Mutations in a nanobody directed at a bacterial DUF86 domain-containing protein

The nanobody covers a mostly helical surface of a bacterial DUF86 domain-containing protein, where hydrophobic side chains lie among acidic and polar ones. The structures and all effects on binding come from a prediction model, so they are plausible estimates and not measurements.

Target sequence: MNRDKVYIEHIIECIEKVEEMSLEGKGAFLDNYKVRDVILRNLQVMAESTQRISQDMKESNPNVKWSQISGFRNVLVHEYMGLDMELVWAVIENDIPILKKTIKNISKKL

Starting nanobody sequence: QVQLVESGGGLVQVGGSLRLSCVVSGSIDNLGTIGWYRQAPGKRREMVADINNRGTTYYAGSVKGRFTISRDNAKKTSYLQMNNVKPEDTGVYYCRLMGLESYWGQGTQVTVSS

Numbering is sequential along each chain and follows no antibody scheme. All mutations are in the binder. Each round alters the parent, the best design so far, which stays in place unless a variant beats it.

Round 1 tests R96N/L100I in CDR3. Binder R96 forms a salt bridge with target D84, while L100 lies against target Q68, I69, F72, V91 and D95 and makes a backbone hydrogen bond to D95. The variant is expected to bind far more weakly than the parent. It has no reliable pose, so the lost charge and the altered branching cannot be weighed separately.

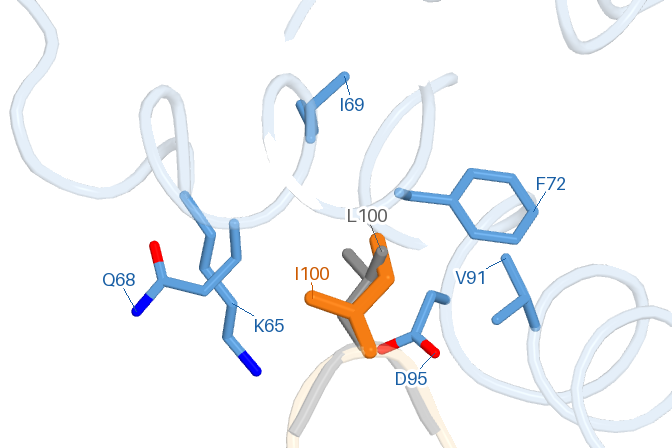
L100I beside target I69, F72 and V91, with old side chains gray, new ones orange and target residues blue. These views use one predicted model apiece and draw its polar contacts as dashes; some don't hold up in repeat predictions, and the text doesn't count them.

Round 2 tests T33V/M98Y/G99Q/L100F. Binder T33 hydrogen-bonds to target N94, M98 rests on target E86 and L87, and G99 grazes the target near V91, beside the L100 site. The model says these mutations greatly weaken the interface. No dependable complex emerges, though crowding by the enlarged CDR3 is one possibility.

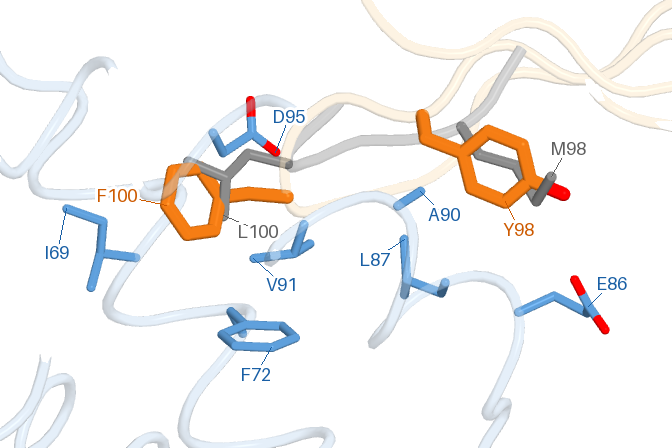
L100F and M98Y with target F72, E86, L87 and V91.

Round 3 applies G99A/L100D to the same glycine and leucine, near target V91. Contact with the target should weaken sharply. The pose is uncertain, but aspartate would plausibly be a poor fit among hydrophobic residues and next to target D95.

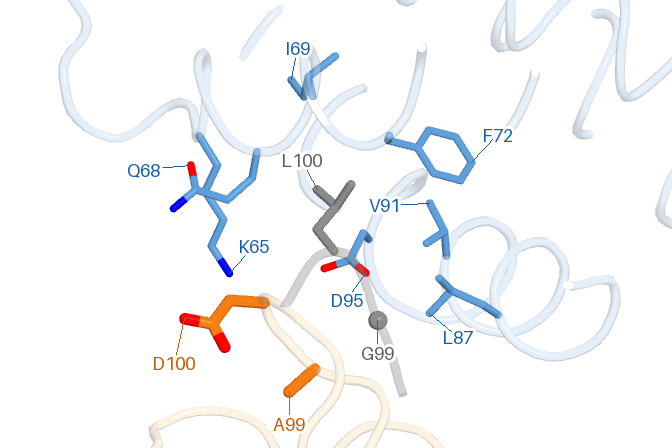
L100D and G99A, laid onto the parent's pose, near target F72, V91 and D95.

Round 4 tests D50Y/Y58F/L100Y/S102G. Besides L100, it alters binder D50, which pairs with target K26, Y58, which lies on target K26 and L30, and S102, which brushes target L87. Predicted binding suffers severely. The model cannot place the variant with confidence, leaving the cause open.

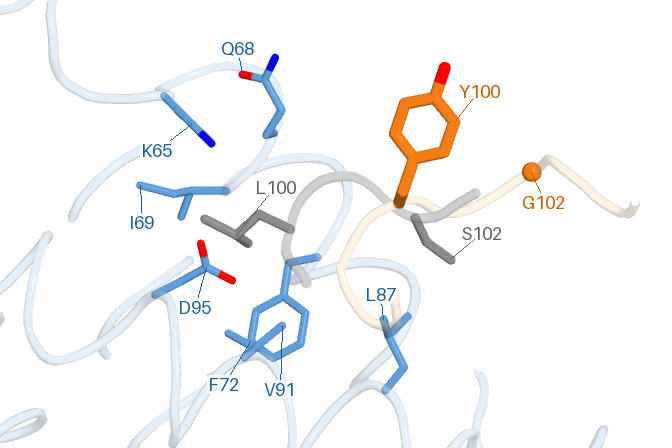
L100Y and S102G, laid onto the parent's pose, near target F72 and L87.

Round 5 tests R54Y/S102D, at residues that only skim target E93 and L87, respectively. Against the parent, computed binding is judged far worse. There is no trustworthy pose, and such light original contacts do not explain the loss, although added negative charge may suit this acidic surface poorly.

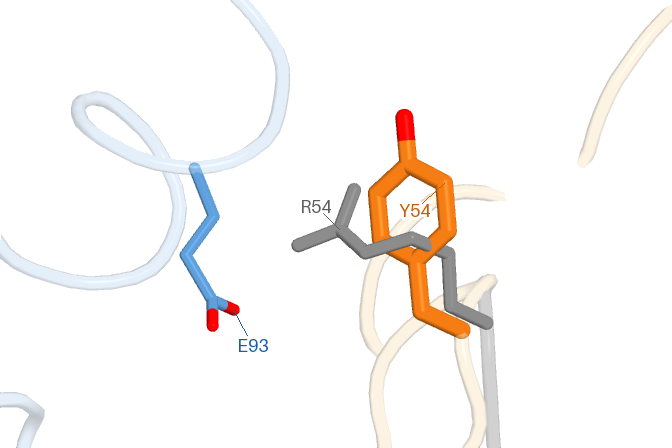
R54Y, laid onto the parent's pose, near target E93.

Round 6 tests N30D/R54G. Binder N30 has no steady contact, and R54 just reaches target E93. The variant is expected to bind on par with the parent, which is retained. Neither new residue engages the target, suggesting that the arginine is dispensable.

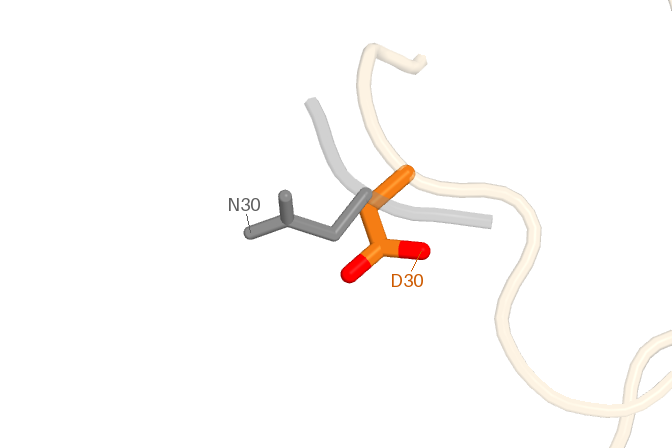
N30D, with no target residue close enough to be drawn.

Round 7 tests G99F/L100Y, replacing the lightly touching glycine and the leucine on target I69, F72 and V91. The model says the pair weakens the interface. Both rings reach target K65, Q68 and D95, and binder N53 gains hydrogen bonds to target N94. However, binder M47 loses its contact with target E86, Y58 leaves target L30, and D50 nears the like-charged E86. The added bulk may shift the whole nanobody.

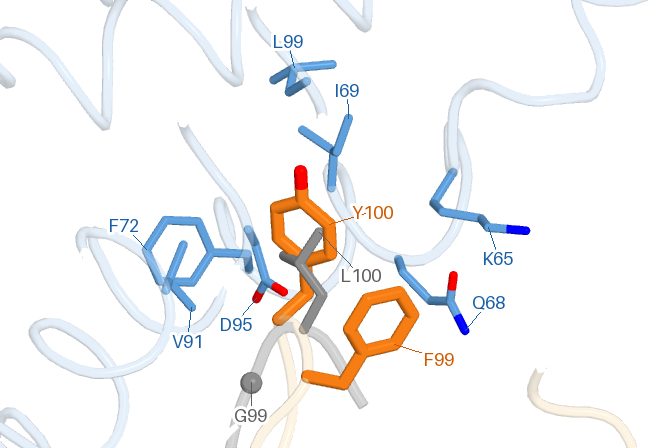
L100Y and G99F with target K65, Q68, F72 and D95.

Round 8 applies M98K/L100M to the residues covering target E86 and L87 and the patch around target F72. Contact should weaken greatly. Binder M100 keeps the leucine's partners, but K98 touches only target A90, and M47 and Y58 lose the same contacts as in round 7. Lysine may be a poor cover for the hydrophobic target L87.

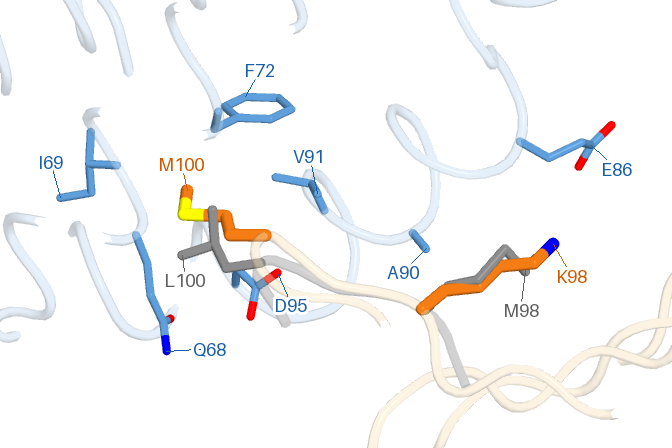
L100M and M98K with target F72, E86, A90 and V91.

Round 9 tests N53S/Y58L/R96G/G99L. Binder N53 and G99 graze the target near N94 and V91, Y58 lies on target K26 and L30, and R96 pairs with target D84. Predicted binding suffers heavily. No credible pose is found, so the contacts offer no explanation.

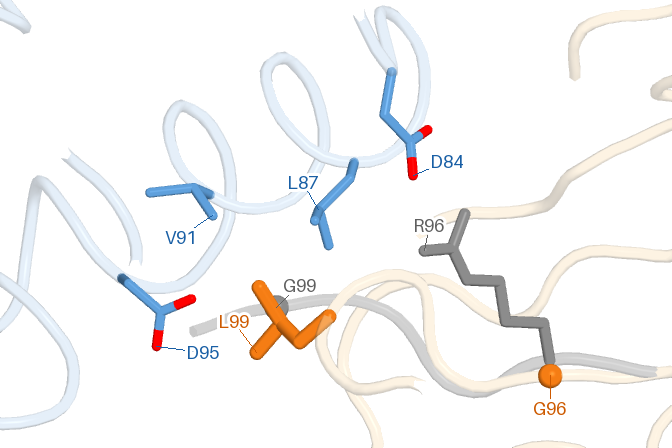
G99L and R96G, laid onto the parent's pose, near target D84, L87 and V91.

Round 10 tests N52Y/L100Y. Binder N52 hydrogen-bonds to target E93, and L100 occupies the hydrophobic patch. Computed binding is judged equivalent, and the parent stays. Binder Y52 hydrogen-bonds to target K26 and rests on W89 and E93, while Y100 adds target K65. Binder D50 again approaches target E86, perhaps offsetting these gains. Tyrosine at 100 appears tolerable, which points toward G99F as the liability in round 7.

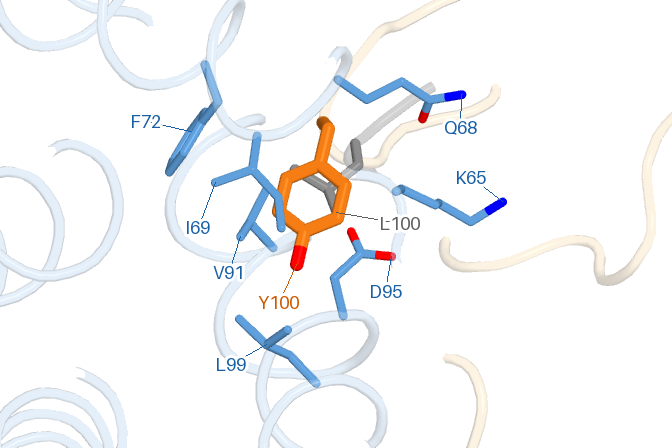
L100Y with target K65, I69, F72 and V91.

Round 11 tests L100F/S102N, changing the leucine on target F72 and the serine that brushes target L87. The variant will presumably match the parent and is not adopted. Binder F100 keeps the leucine's partners, and N102 settles against target L87. Binder D29 gains a salt bridge to target K65 and R54 a hydrogen bond to the backbone of target E93, with no apparent net benefit.

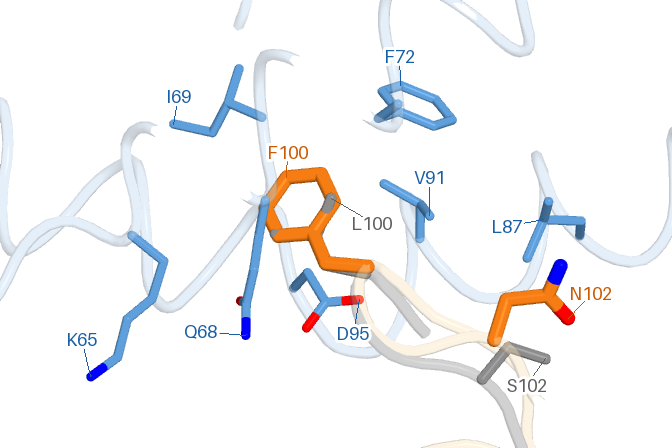
L100F and S102N with target F72, L87 and V91.

Round 12 tests D50T/R96Q/L100W/E101K. Binder D50 and R96 form salt bridges with target K26 and D84, L100 covers the hydrophobic patch, and E101 hydrogen-bonds to target Q68. The model says the combination strengthens the interface, and it becomes the parent. Binder W100 retains the leucine's packing and extends to target M46, K65, I96 and L99, suggesting a pocket that leucine only partly fills. Binder T50 and Y58 touch target E86, K101 lies on target Q68, and framework Y37 hydrogen-bonds to target D84, which Q96 now hardly reaches. Fuller packing and fewer acidic groups probably outweigh the lost salt bridges, although no mutation is isolated.

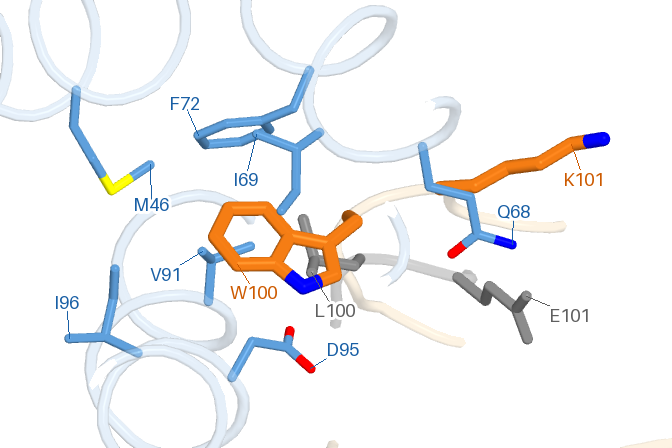
L100W and E101K with target M46, Q68, F72 and I96.

Round 13 applies N30D/T50D/W100L/K101E. Binder N30 grazes target I98, T50 touches target E86, W100 fills the pocket and K101 lies on target Q68. Contact should weaken markedly. Binder D30 makes no steady contact. D50 and E101 pair with target K26 and K65, but D50 sits near target E86 and L100 falls short of target M46, I96 and L99. Salt bridges seem unable to make up for the emptier pocket and added negative charge.

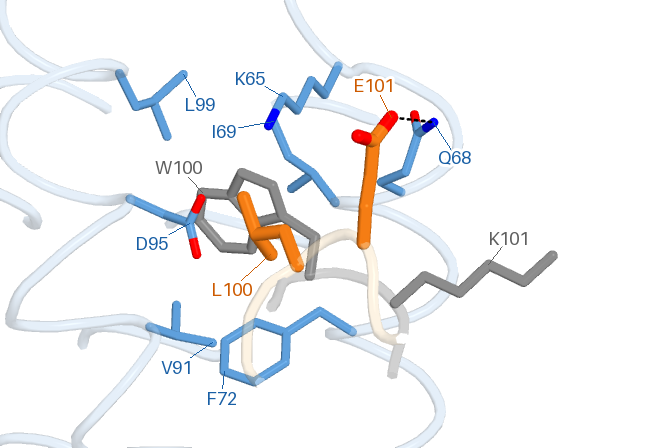
W100L and K101E with target K65, Q68, F72 and L99.

Round 14 tests N53L/M98F. Binder N53 skims target N94, and M98 covers target E86, L87 and A90. Predicted binding suffers badly. Binder F98 keeps those partners, L53 has no steady contact, and Y37 no longer packs against target D84. These small changes hardly explain the loss, though a rigid ring may fit less well than methionine.

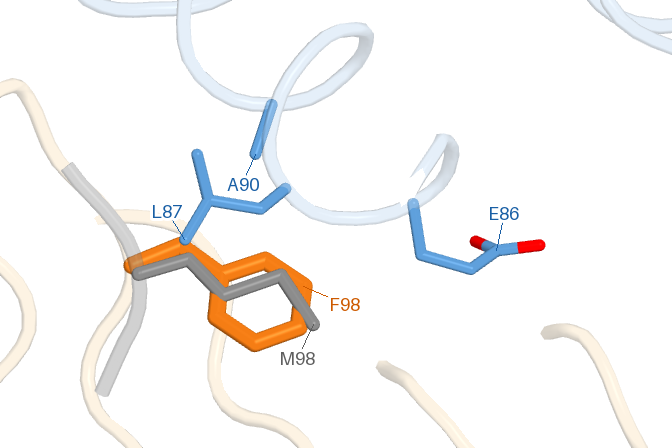
M98F with target E86, L87 and A90.

Round 15 tests S102R/Y103I, at residues lightly touching target L87 and Q68, respectively. Computed binding is judged worse than the parent's. Binder R102 leans on target L87, but I103 is out of contact and T50 loses target E86. The mutations may disturb the base of CDR3.

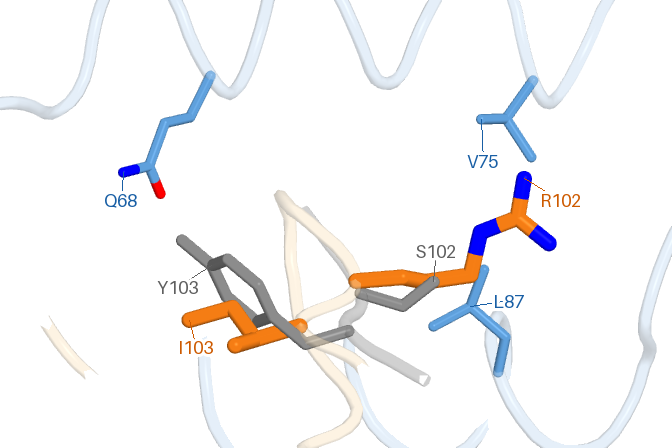
S102R and Y103I with target Q68, V75 and L87.

Round 16 tests Y58N/Q96V. Binder Y58 lies on target K26, L30 and E86, while Q96 scarcely reaches target D84 and L87. The variant is predicted to bind more strongly, and it becomes the parent. Binder N58 hydrogen-bonds to target E86, which T50 no longer packs against, and V96 has no steady contact. Binder T33 gains a hydrogen bond to target E93, and the W100 backbone gains one to target D95. The smaller side chains may let the nanobody seat better, but their contributions cannot be separated.

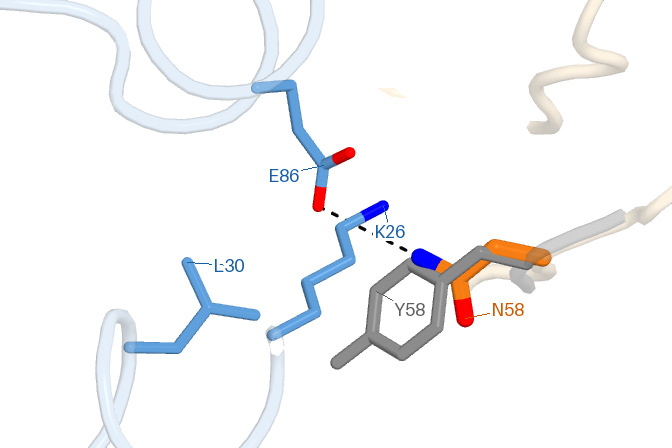
Y58N with target K26, L30 and E86.

Round 17 tests N52A/N53V/S102T/Y103K, at residues grazing target E93, N94, L87 and Q68, respectively. The model says the set greatly weakens the interface. Binder T102 packs against target L87 and K103 loses touch, while A52 and V53 remain marginal. The contacts do not account for the result, and loop shape may be involved.

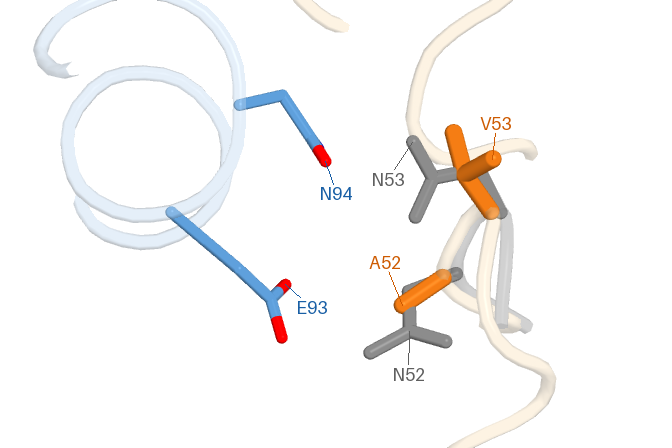
N52A and N53V with target E93 and N94.

Round 18 applies T33V/N53R/G99Q/K101G. Binder T33 touches target A90 and hydrogen-bonds to E93 and N94, N53 and G99 make glancing contacts, and K101 lies on target Q68. Contact should weaken sharply. Binder R53 gains a salt bridge with target D95 and a hydrogen bond to the N94 backbone, while Q99 adds little. However, V33 lacks the threonine's hydroxyl, G101 leaves target Q68, and N58 loses its bond to target E86. The lost polar contacts probably outweigh the new ones.

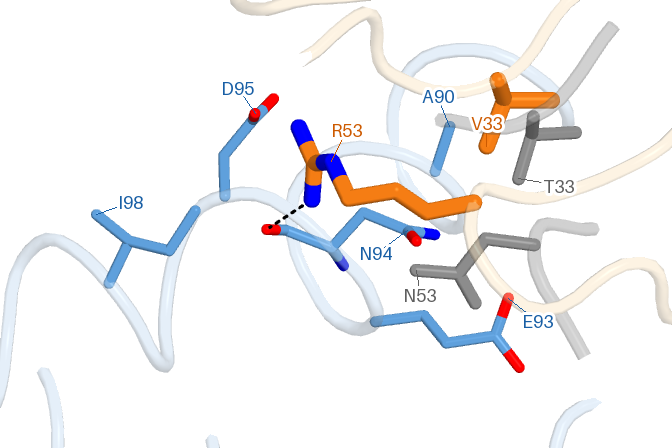
T33V and N53R with target A90, E93, N94 and D95.

Round 19 tests N52K/G99K. Binder N52 brushes target E93, and G99 brushes target V91 and D95. Predicted binding suffers greatly. Binder K52 forms a salt bridge with target E93, but K99 only skims the surface. The hydrogen bonds from binder T33 to target E93 and from N58 to target E86 disappear, and W100 loses target K65. A side chain at 99 may distort the loop that presents the tryptophan.

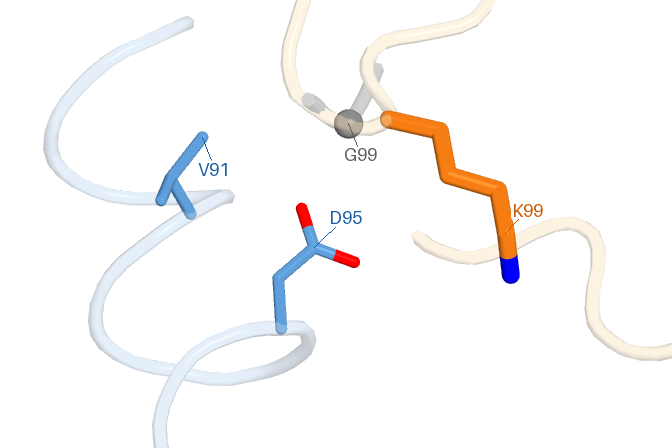
G99K with target V91 and D95.

The best design comes from round 16 and carries D50T/Y58N/R96V/L100W/E101K relative to the start. Its interface is modelled with confidence, and its predicted binding is far better than that of the starting nanobody.

Final nanobody sequence: QVQLVESGGGLVQVGGSLRLSCVVSGSIDNLGTIGWYRQAPGKRREMVATINNRGTTNYAGSVKGRFTISRDNAKKTSYLQMNNVKPEDTGVYYCVLMGWKSYWGQGTQVTVSS

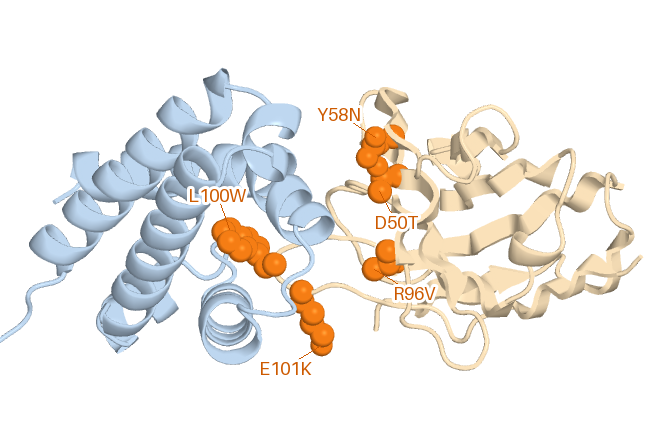
The final complex, with the target pale blue, the binder pale orange and side chains that differ from the start as orange spheres.

The predictions favor tryptophan at binder position 100, filling the pocket lined by target M46, I69, F72, V91, I96 and L99, with its backbone bonded to target D95. Beside it they favor flexible M98 over target E86, L87 and A90, glycine at 99, and K101 against target Q68. The acidic rim appears best served by neutral hydrogen-bonding groups, with binder T33 meeting target E93 and N94, Y37 meeting target D84, and N58 meeting target E86, on which binder M47 also rests. Small uncharged residues are accepted at binder 50 and 96, and the starting salt bridges seem dispensable.

The predictions argue against an acid at binder 50 or 100 and against new salt bridges that come at the cost of packing or hydrogen bonds. Every variant that replaces binder N53, M98, G99 or Y103 is predicted to bind more weakly, so these residues are best retained, with the caveat that none is ever mutated alone.